# A nanobody against an archaeal DUF4258 protein

The surface covered by the binder in this run was a patch of β-strands bordered by helices and loops, with aromatic, aliphatic and charged side chains mixed across it. It belongs to a DUF4258 domain-containing protein from Archaea, and the binder was a nanobody.

Target sequence: MDILNKIKSAIIKGNINITDHADTRIVEWDISDDELYDSVLNGQVIEEYTDDKPFPSCLIYGMSNNKYIHSVWAYSEEQDIAVVITVYIPDKNKWIDYKIRK

Starting nanobody: EVQLVESGGGTVQPGGSLRLSCEVSGTTFRIYEMGWDRQAPGKQRELVATIFMDGSTYYADSVKGRFAISRDKDKNTVYLEMNNLKPEDTAVYYCDVLDFDGPDLVGVRSWGQGTQVTVSS

Predicted starting complex, target first:
């Protein structure tokens, strides 16, 4: 997946922008930045939003420290930066194994 | 530019029910979150409920089990079903959305003008 590999590469380089909104959500869900990054680096894209502006975005599922994390990321080709739009703990009743919509 | 129009407020007796609606228009971008906040007289604005892109929901403790948020994707409309209303639920209720927009990689949160809910005998 092109967008996921670009996001992972940006994370490894430290080219990350956590938006103020996403930072608030991370605190609300008691998720650390490291847990978020780990969930993405070992995660998978479960939805792509290729028509999103200003840049394409995707929904990523991953696990860290027994937390099942959904995060929405955009990627800027121009700046080579990954942007965290929002983060939440998915409702298990909405998903099969947290990654297939019911 | 996103436009949000709330409706469905009013006056009800304790134990009553109301259904708030918010129609979101003017966007050509993806809406990542939709939700409701409220502000009672003399109080700070507080989160009531959020619905995420996947349909997962988040509720303030004060409304859990009584309020239900839902979304109609086809119309970009979010609803708040309020049951077993109490005098302390009296407030102006504001719809909000998170729409990631702008050339500087900044998320945009937009708010409606609010709709009054009054719970009184």
């Amino acid at each position: 997946m092109d967008i996921l590999n670009k996001i992972k590469s940006a994370i490894i380089k430290g080219n990350i922008n956590i938006t103020d909104h996403a930072d608030t959500r991370i605190v609300e869900w008691d998720i650390s930045d490291d847990e978020l990054y780990d969930s993405v680096l070992n995660g998978q894209v479960i939805e792509e939003y290729t028509d999103d502006k200003p840049f394409p975005s995707c929904l990523i599922y991953g696990m860290s420290n027994n937390k099942y994390i959904h995060s929405v990321w955009a990627y800027s080709e121009e700046q080579d930066i990954a942007v965290v739009i929002t983060v939440y703990i998915p409702d298990k009743n909405k998903w099969i194994d947290y990654k297939i919509r019911k | 530019e996103v436009q949000l129009v709330e409706s469905g407020g009013g006056t009800v007796q304790p134990g009553g029910s109301l259904r708030l609606s918010c129609e979101v228009s003017g966007t050509t971008f993806r809406i990542y979150e939709m939700g409701w906040d409220r502000q009672a007289p003399g109080k700070q604005r507080e989160l009531v409920a959020t619905i995420f892109m996947d349909g997962s929901t988040y509720y303030a403790d004060s409304v859990k089990g009584r309020f239900a948020i839902s979304r109609d994707k086809d119309k970009n409309t979010v609803y708040l079903e309020m049951n077993n209303l109490k005098p302390e639920d009296t407030a102006v209720y504001y719809c909000d959305v998170l729409d990631f927009d702008g050339p500087d990689l900044v998320g945009v949160r937009s708010w409606g003008q609010g709709t009054q809910v009054t719970v009184s005998s």

All structures and changes in binding described here were computed; none was measured. Numbering runs sequentially along each chain, without an antibody scheme. Substitutions were always in the binder, and each round was built on and compared with the best design so far. The starting nanobody could not be placed reliably on the target.

## Round 1: L105->A + G107->D

With L105->A + G107->D in CDR3, predicted affinity fell. The pair trimmed a hydrophobic side chain and added a charge, but neither parent nor variant had a trustworthy pose to explain the result.

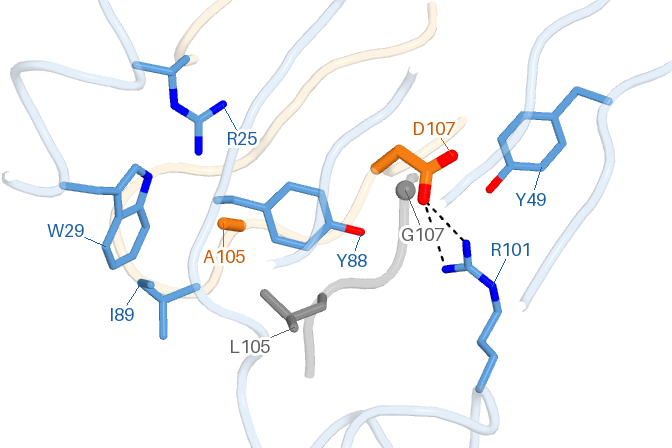
L105->A + G107->D near target R25, W29 and Y88, with the old binder laid onto the new pose (old side chains gray, new orange, target blue). Each close-up shows one of several predicted models, with close polar atoms joined by dashes; the text follows the consensus of the predictions, so the two can differ.

## Round 2: D54->E + S56->N

The CDR2 pair D54->E + S56->N was predicted to bind worse. Both side chains grew while staying polar, and the binder's position remained too uncertain to assign contacts.

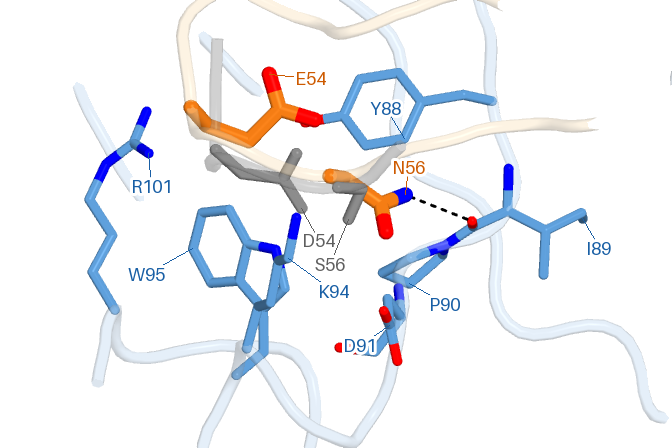
D54->E + S56->N near target Y88, D91 and W95.

## Round 3: R30->P + L98->R

R30->P + L98->R was expected to give a weaker binder. It removed a positive charge from CDR1 and added one to CDR3, again without a dependable pose.

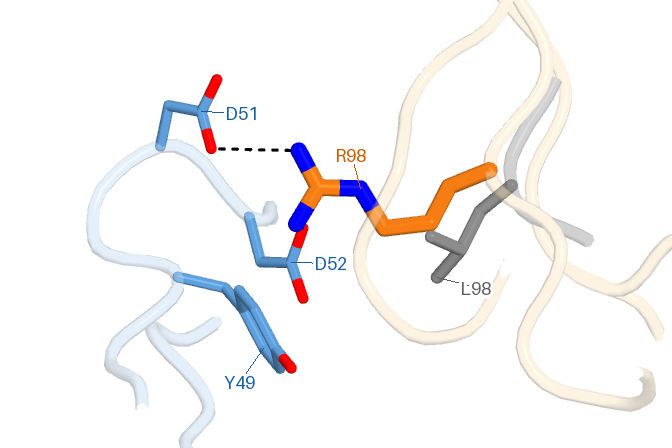
L98->R near target Y49, D51 and D52, with the old binder laid onto the new pose.

## Round 4: F29->W + R30->Y + S56->V

For F29->W + R30->Y + S56->V, predicted affinity was lower. More aromatic bulk in CDR1 and a valine in CDR2 left the placement unresolved, so the starting sequence stayed.

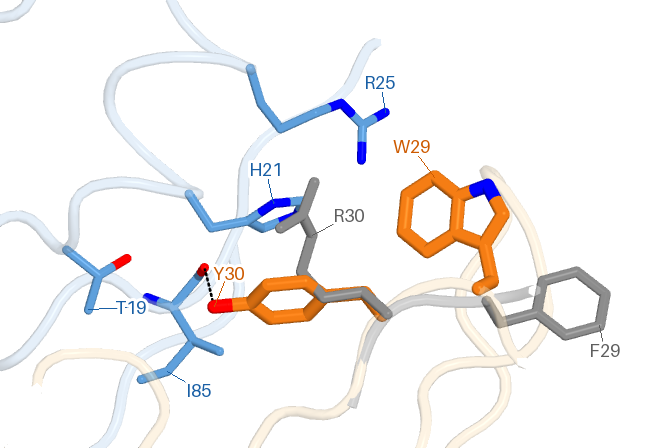
F29->W + R30->Y near target T19, H21 and R25, with the old binder laid onto the new pose.

## Round 5: R109->K

R109->K in CDR3 raised predicted affinity and was carried forward. The binder now had a credible pose, with K109 close to target R25. Both are positive, so this contact did not explain the gain. Lysine may simply have been easier to accommodate than arginine.

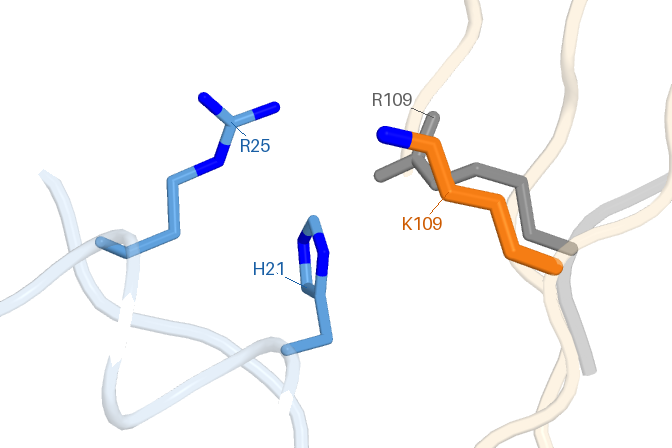
R109->K beside target H21 and R25.

## Round 6: S56->V

With S56->V alone, the modelled interface deteriorated. The CDR2 serine had rested against target Y88 and hydrogen-bonded to the backbone of target D91. Valine kept the packing but had no hydroxyl for the bond. That loss probably outweighed new contacts from binder F52 to target T86 and from the binder D54 backbone to target R101. Serine stayed.

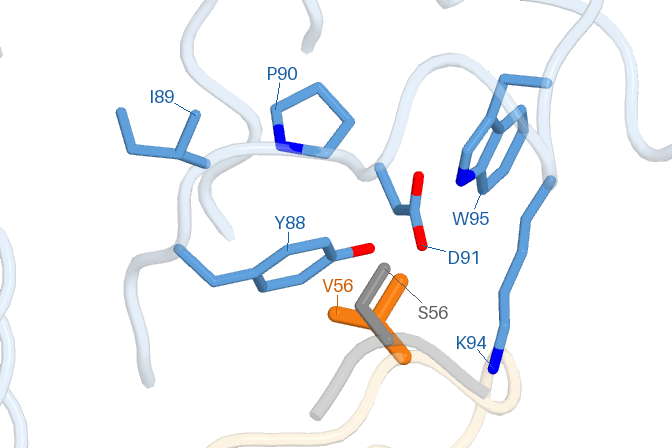
S56->V beside target Y88, P90 and D91.

## Round 7: M53->I + V106->T

M53->I + V106->T was predicted to bind better and became the best design so far. In CDR2, isoleucine lay against target Y49 as methionine had. In CDR3, T106 only grazed target N17 and T19, where valine had grazed T19.

Elsewhere, binder S56 gained packing against target D91, and the backbones of binder D54 and T57 bonded to target R101 and D91, respectively, while binder Y58 lost its packing on target E28. A better-seated CDR2 was a plausible cause, though neither substitution was tested alone.

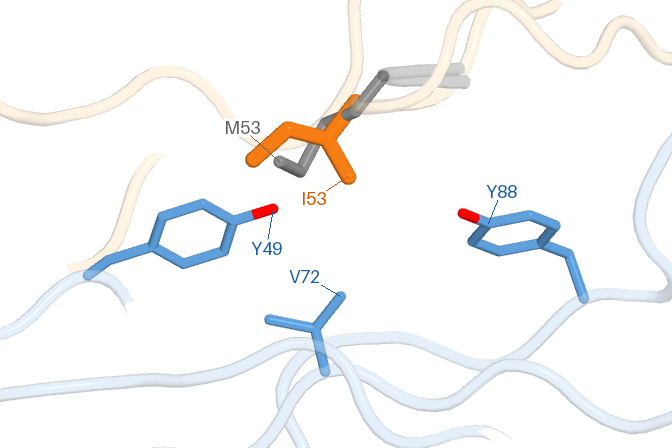
M53->I beside target Y49, V72 and Y88.

## Round 8: D104->N

D104->N left predicted affinity essentially unchanged and was not kept. The CDR3 aspartate had only brushed target N17, and asparagine made no lasting contact. Binder K109 also lost its packing against target H21. The charge at this peripheral position apparently mattered little.

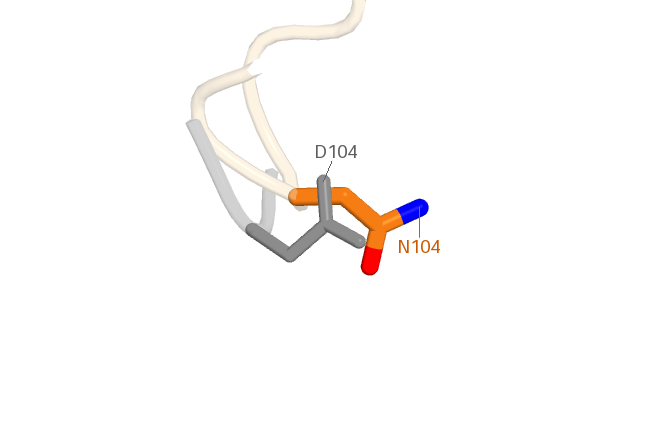
D104->N, with no target residue near enough to draw.

## Round 9: E33->D + I53->F

Predicted affinity fell sharply with E33->D + I53->F, and the pose became unreliable. In CDR1, E33 had packed against and hydrogen-bonded to target H21 and T86, and formed a salt bridge with target R25. Aspartate may have been too short to reach these partners, or phenylalanine too bulky beside target Y49. Both were dropped.

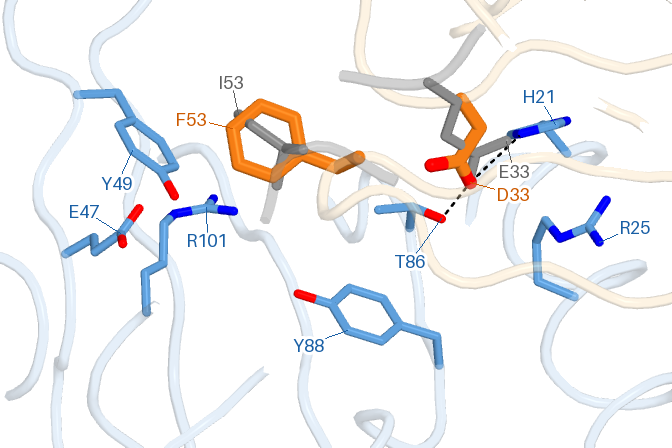
E33->D + I53->F near target H21, R25, Y49 and T86.

## Round 10: Y32->L + I53->E + G55->A

Y32->L + I53->E + G55->A was expected to be a much weaker binder, and it had no dependable pose. Y32 in CDR1 had hydrogen-bonded to target D52 and S57 while packing against target S57, V72 and I85. Leucine could not supply those bonds. Glutamate also put a charge where isoleucine had met target Y49, and alanine enlarged a glycine that skimmed target D91 and K94. Any of the three could have contributed.

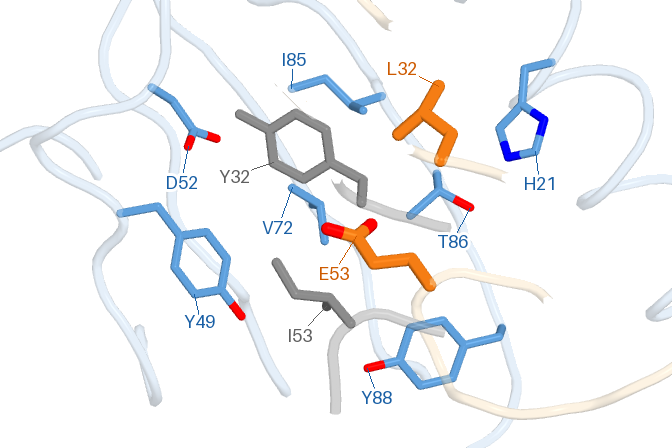
Y32->L + I53->E near target Y49, D52, V72 and I85.

## Round 11: I53->L + G107->I

I53->L + G107->I lowered predicted affinity. Leucine still met target Y49, and I107 packed against target T19 and H21, where glycine had only skimmed T19. However, the backbone bonds from binder D54 and T57 to target R101 and D91 disappeared, as did binder K109's packing on target H21. The new packing seemed not to compensate, and the round 7 design stayed.

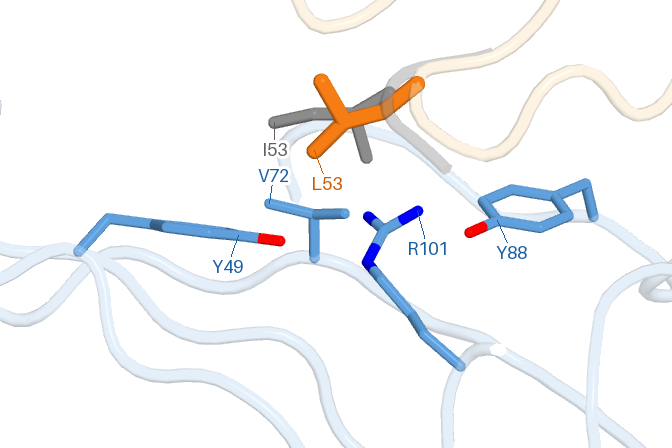
I53->L beside target Y49, V72 and Y88.

## Round 12: D54->M

D54->M was predicted to bind far worse. The CDR2 aspartate had packed against and hydrogen-bonded to target Y88 and W95, with its backbone bonded to target R101. Methionine lost all of this and lay against target E47 instead, while binder T57 lost its bond to target D91. This single substitution suggested that the two aromatic residues favored a short hydrogen-bond acceptor over a hydrophobic partner. Aspartate was retained.

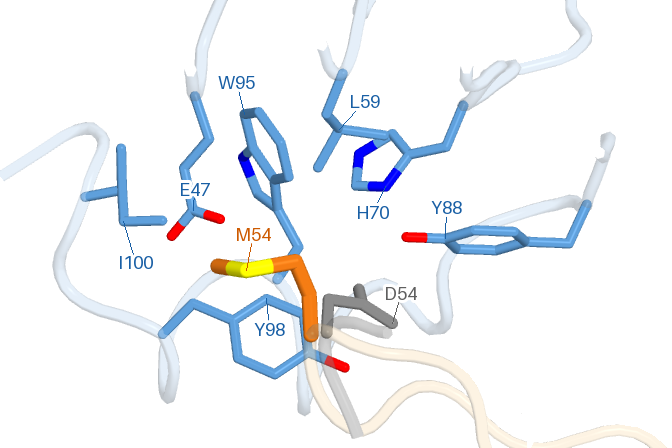
D54->M near target E47, Y88 and W95.

## Round 13: D99->T + P103->Q + G107->T

Predicted affinity rose sharply with D99->T + P103->Q + G107->T, and all three CDR3 substitutions were kept. Neither side chain at 99 held a lasting contact, and Q103 brushed target P54 and F55, where proline had no steady partner. T107 settled against target I85, which its methyl group could suit. Binder F29 gained packing on target P54, while binder Y32 lost its bond to target D52 and binder K109 its packing on target H21.

These modest changes did not fully explain so large a gain. Replacing a proline and a glycine may have reshaped the loop, but no substitution was isolated.

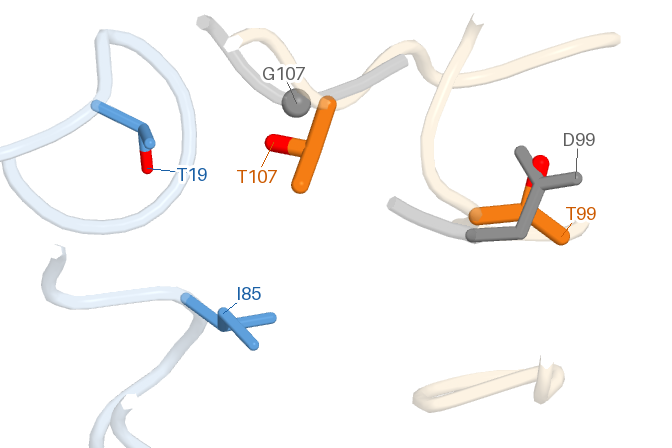
G107->T + D99->T near target T19 and I85.

## Round 14: F29->K + F100->Q

The modelled interface improved with F29->K + F100->Q, which became the best design so far. In CDR1, lysine gave up phenylalanine's packing on target K53 and P54. In CDR3, F100 had lain against target P54, F55, A74 and I85; glutamine packed against target K53, P54 and I85 and hydrogen-bonded to the F55 backbone.

Binder Y32 regained its bond to target D52 but stopped packing on target S57, and binder T50 gained packing on target R25. An amide may suit this loop's accessible backbone, although the pair shared the credit.

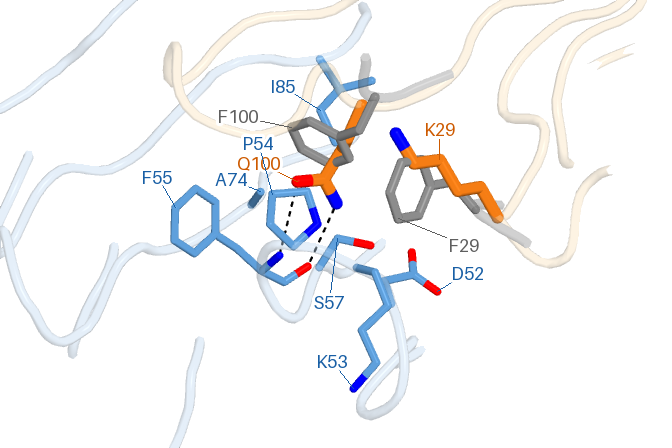
F100->Q + F29->K near target K53, P54, F55 and I85.

## Round 15: L98->P + D101->R

Predicted affinity was much lower for L98->P + D101->R, and the binder could no longer be placed reliably. L98 had packed against target H21, whereas D101 had only grazed target P54. Proline may have cost that packing and distorted CDR3, but the charge reversal could also have contributed. Neither was kept.

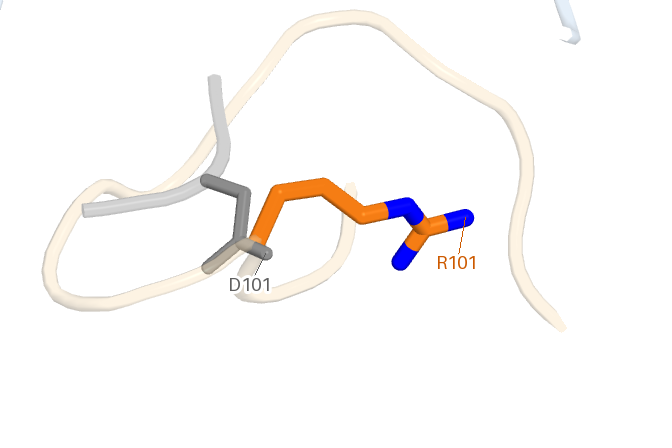
D101->R, with the variant laid onto the earlier design's pose and no target residue near enough to draw.

## Round 16: R30->Y + T50->L + G102->D

R30->Y + T50->L + G102->D was predicted to bind much worse, again without a trustworthy pose. R30 had packed against target Y49 and D52 and formed a salt bridge with the latter, while T50 in CDR2 had packed against and hydrogen-bonded to target R25. The replacements lacked the necessary charge and hydroxyl, respectively. Aspartate also replaced a flexible glycine near target P54 and F55, so the cause could not be narrowed down.

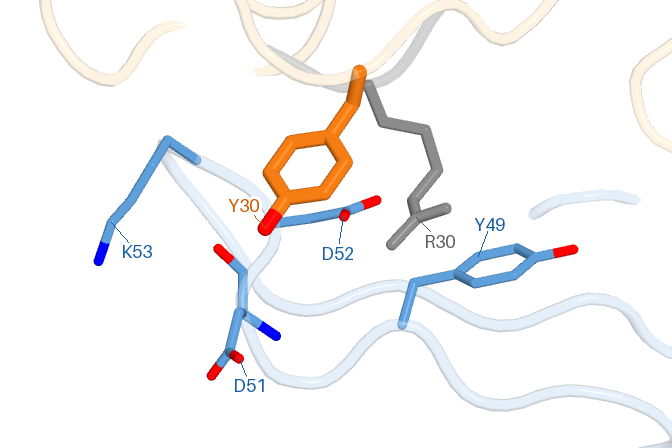
R30->Y near target Y49, D52 and K53, with the variant laid onto the earlier design's pose.

## What the predictions favor

The round 14 design was the best overall, with a confidently modelled interface and far higher predicted affinity than the start. It carried F29->K + M53->I + D99->T + F100->Q + P103->Q + V106->T + G107->T + R109->K.

Final nanobody: EVQLVESGGGTVQPGGSLRLSCEVSGTTKRIYEMGWDRQAPGKQRELVATIFIDGSTYYADSVKGRFAISRDKDKNTVYLEMNNLKPEDTAVYYCDVLTQDGQDLTTVKSWGQGTQVTVSS

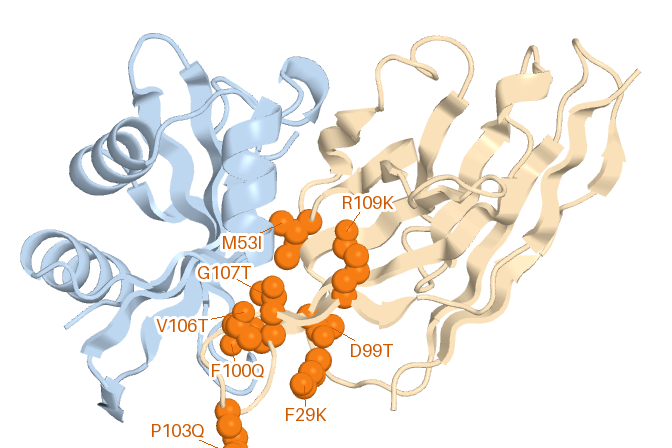
The whole final complex, with the target pale blue, the binder pale orange and side chains differing from the start as orange spheres.

The predictions favored precisely placed polar groups amid the packing. The clearest evidence, from single substitutions, was for a short acceptor at binder 54 facing target Y88 and W95, and a small hydroxyl at 56 for the target D91 backbone. Hydrophobic replacements are best avoided at both. Lysine was preferred to arginine at 109.

Less directly, the models favored binder E33 reaching target H21, R25 and T86, a hydroxyl at 50 for target R25, and binder R30 and Y32 engaging target D52. Every variant that changed these fared worse, though always alongside other substitutions.

Packing came from binder I53 on target Y49, binder L98 on target H21, binder F52 and Y58 around target W29, and binder L105 on target F55, I81 and V83. Near target I85, the best design used a small threonine at 107 and a glutamine at 100 that also bonded to the target backbone. On this surface, the predictions argued against adding hydrophobic bulk at the expense of a hydrogen bond or salt bridge.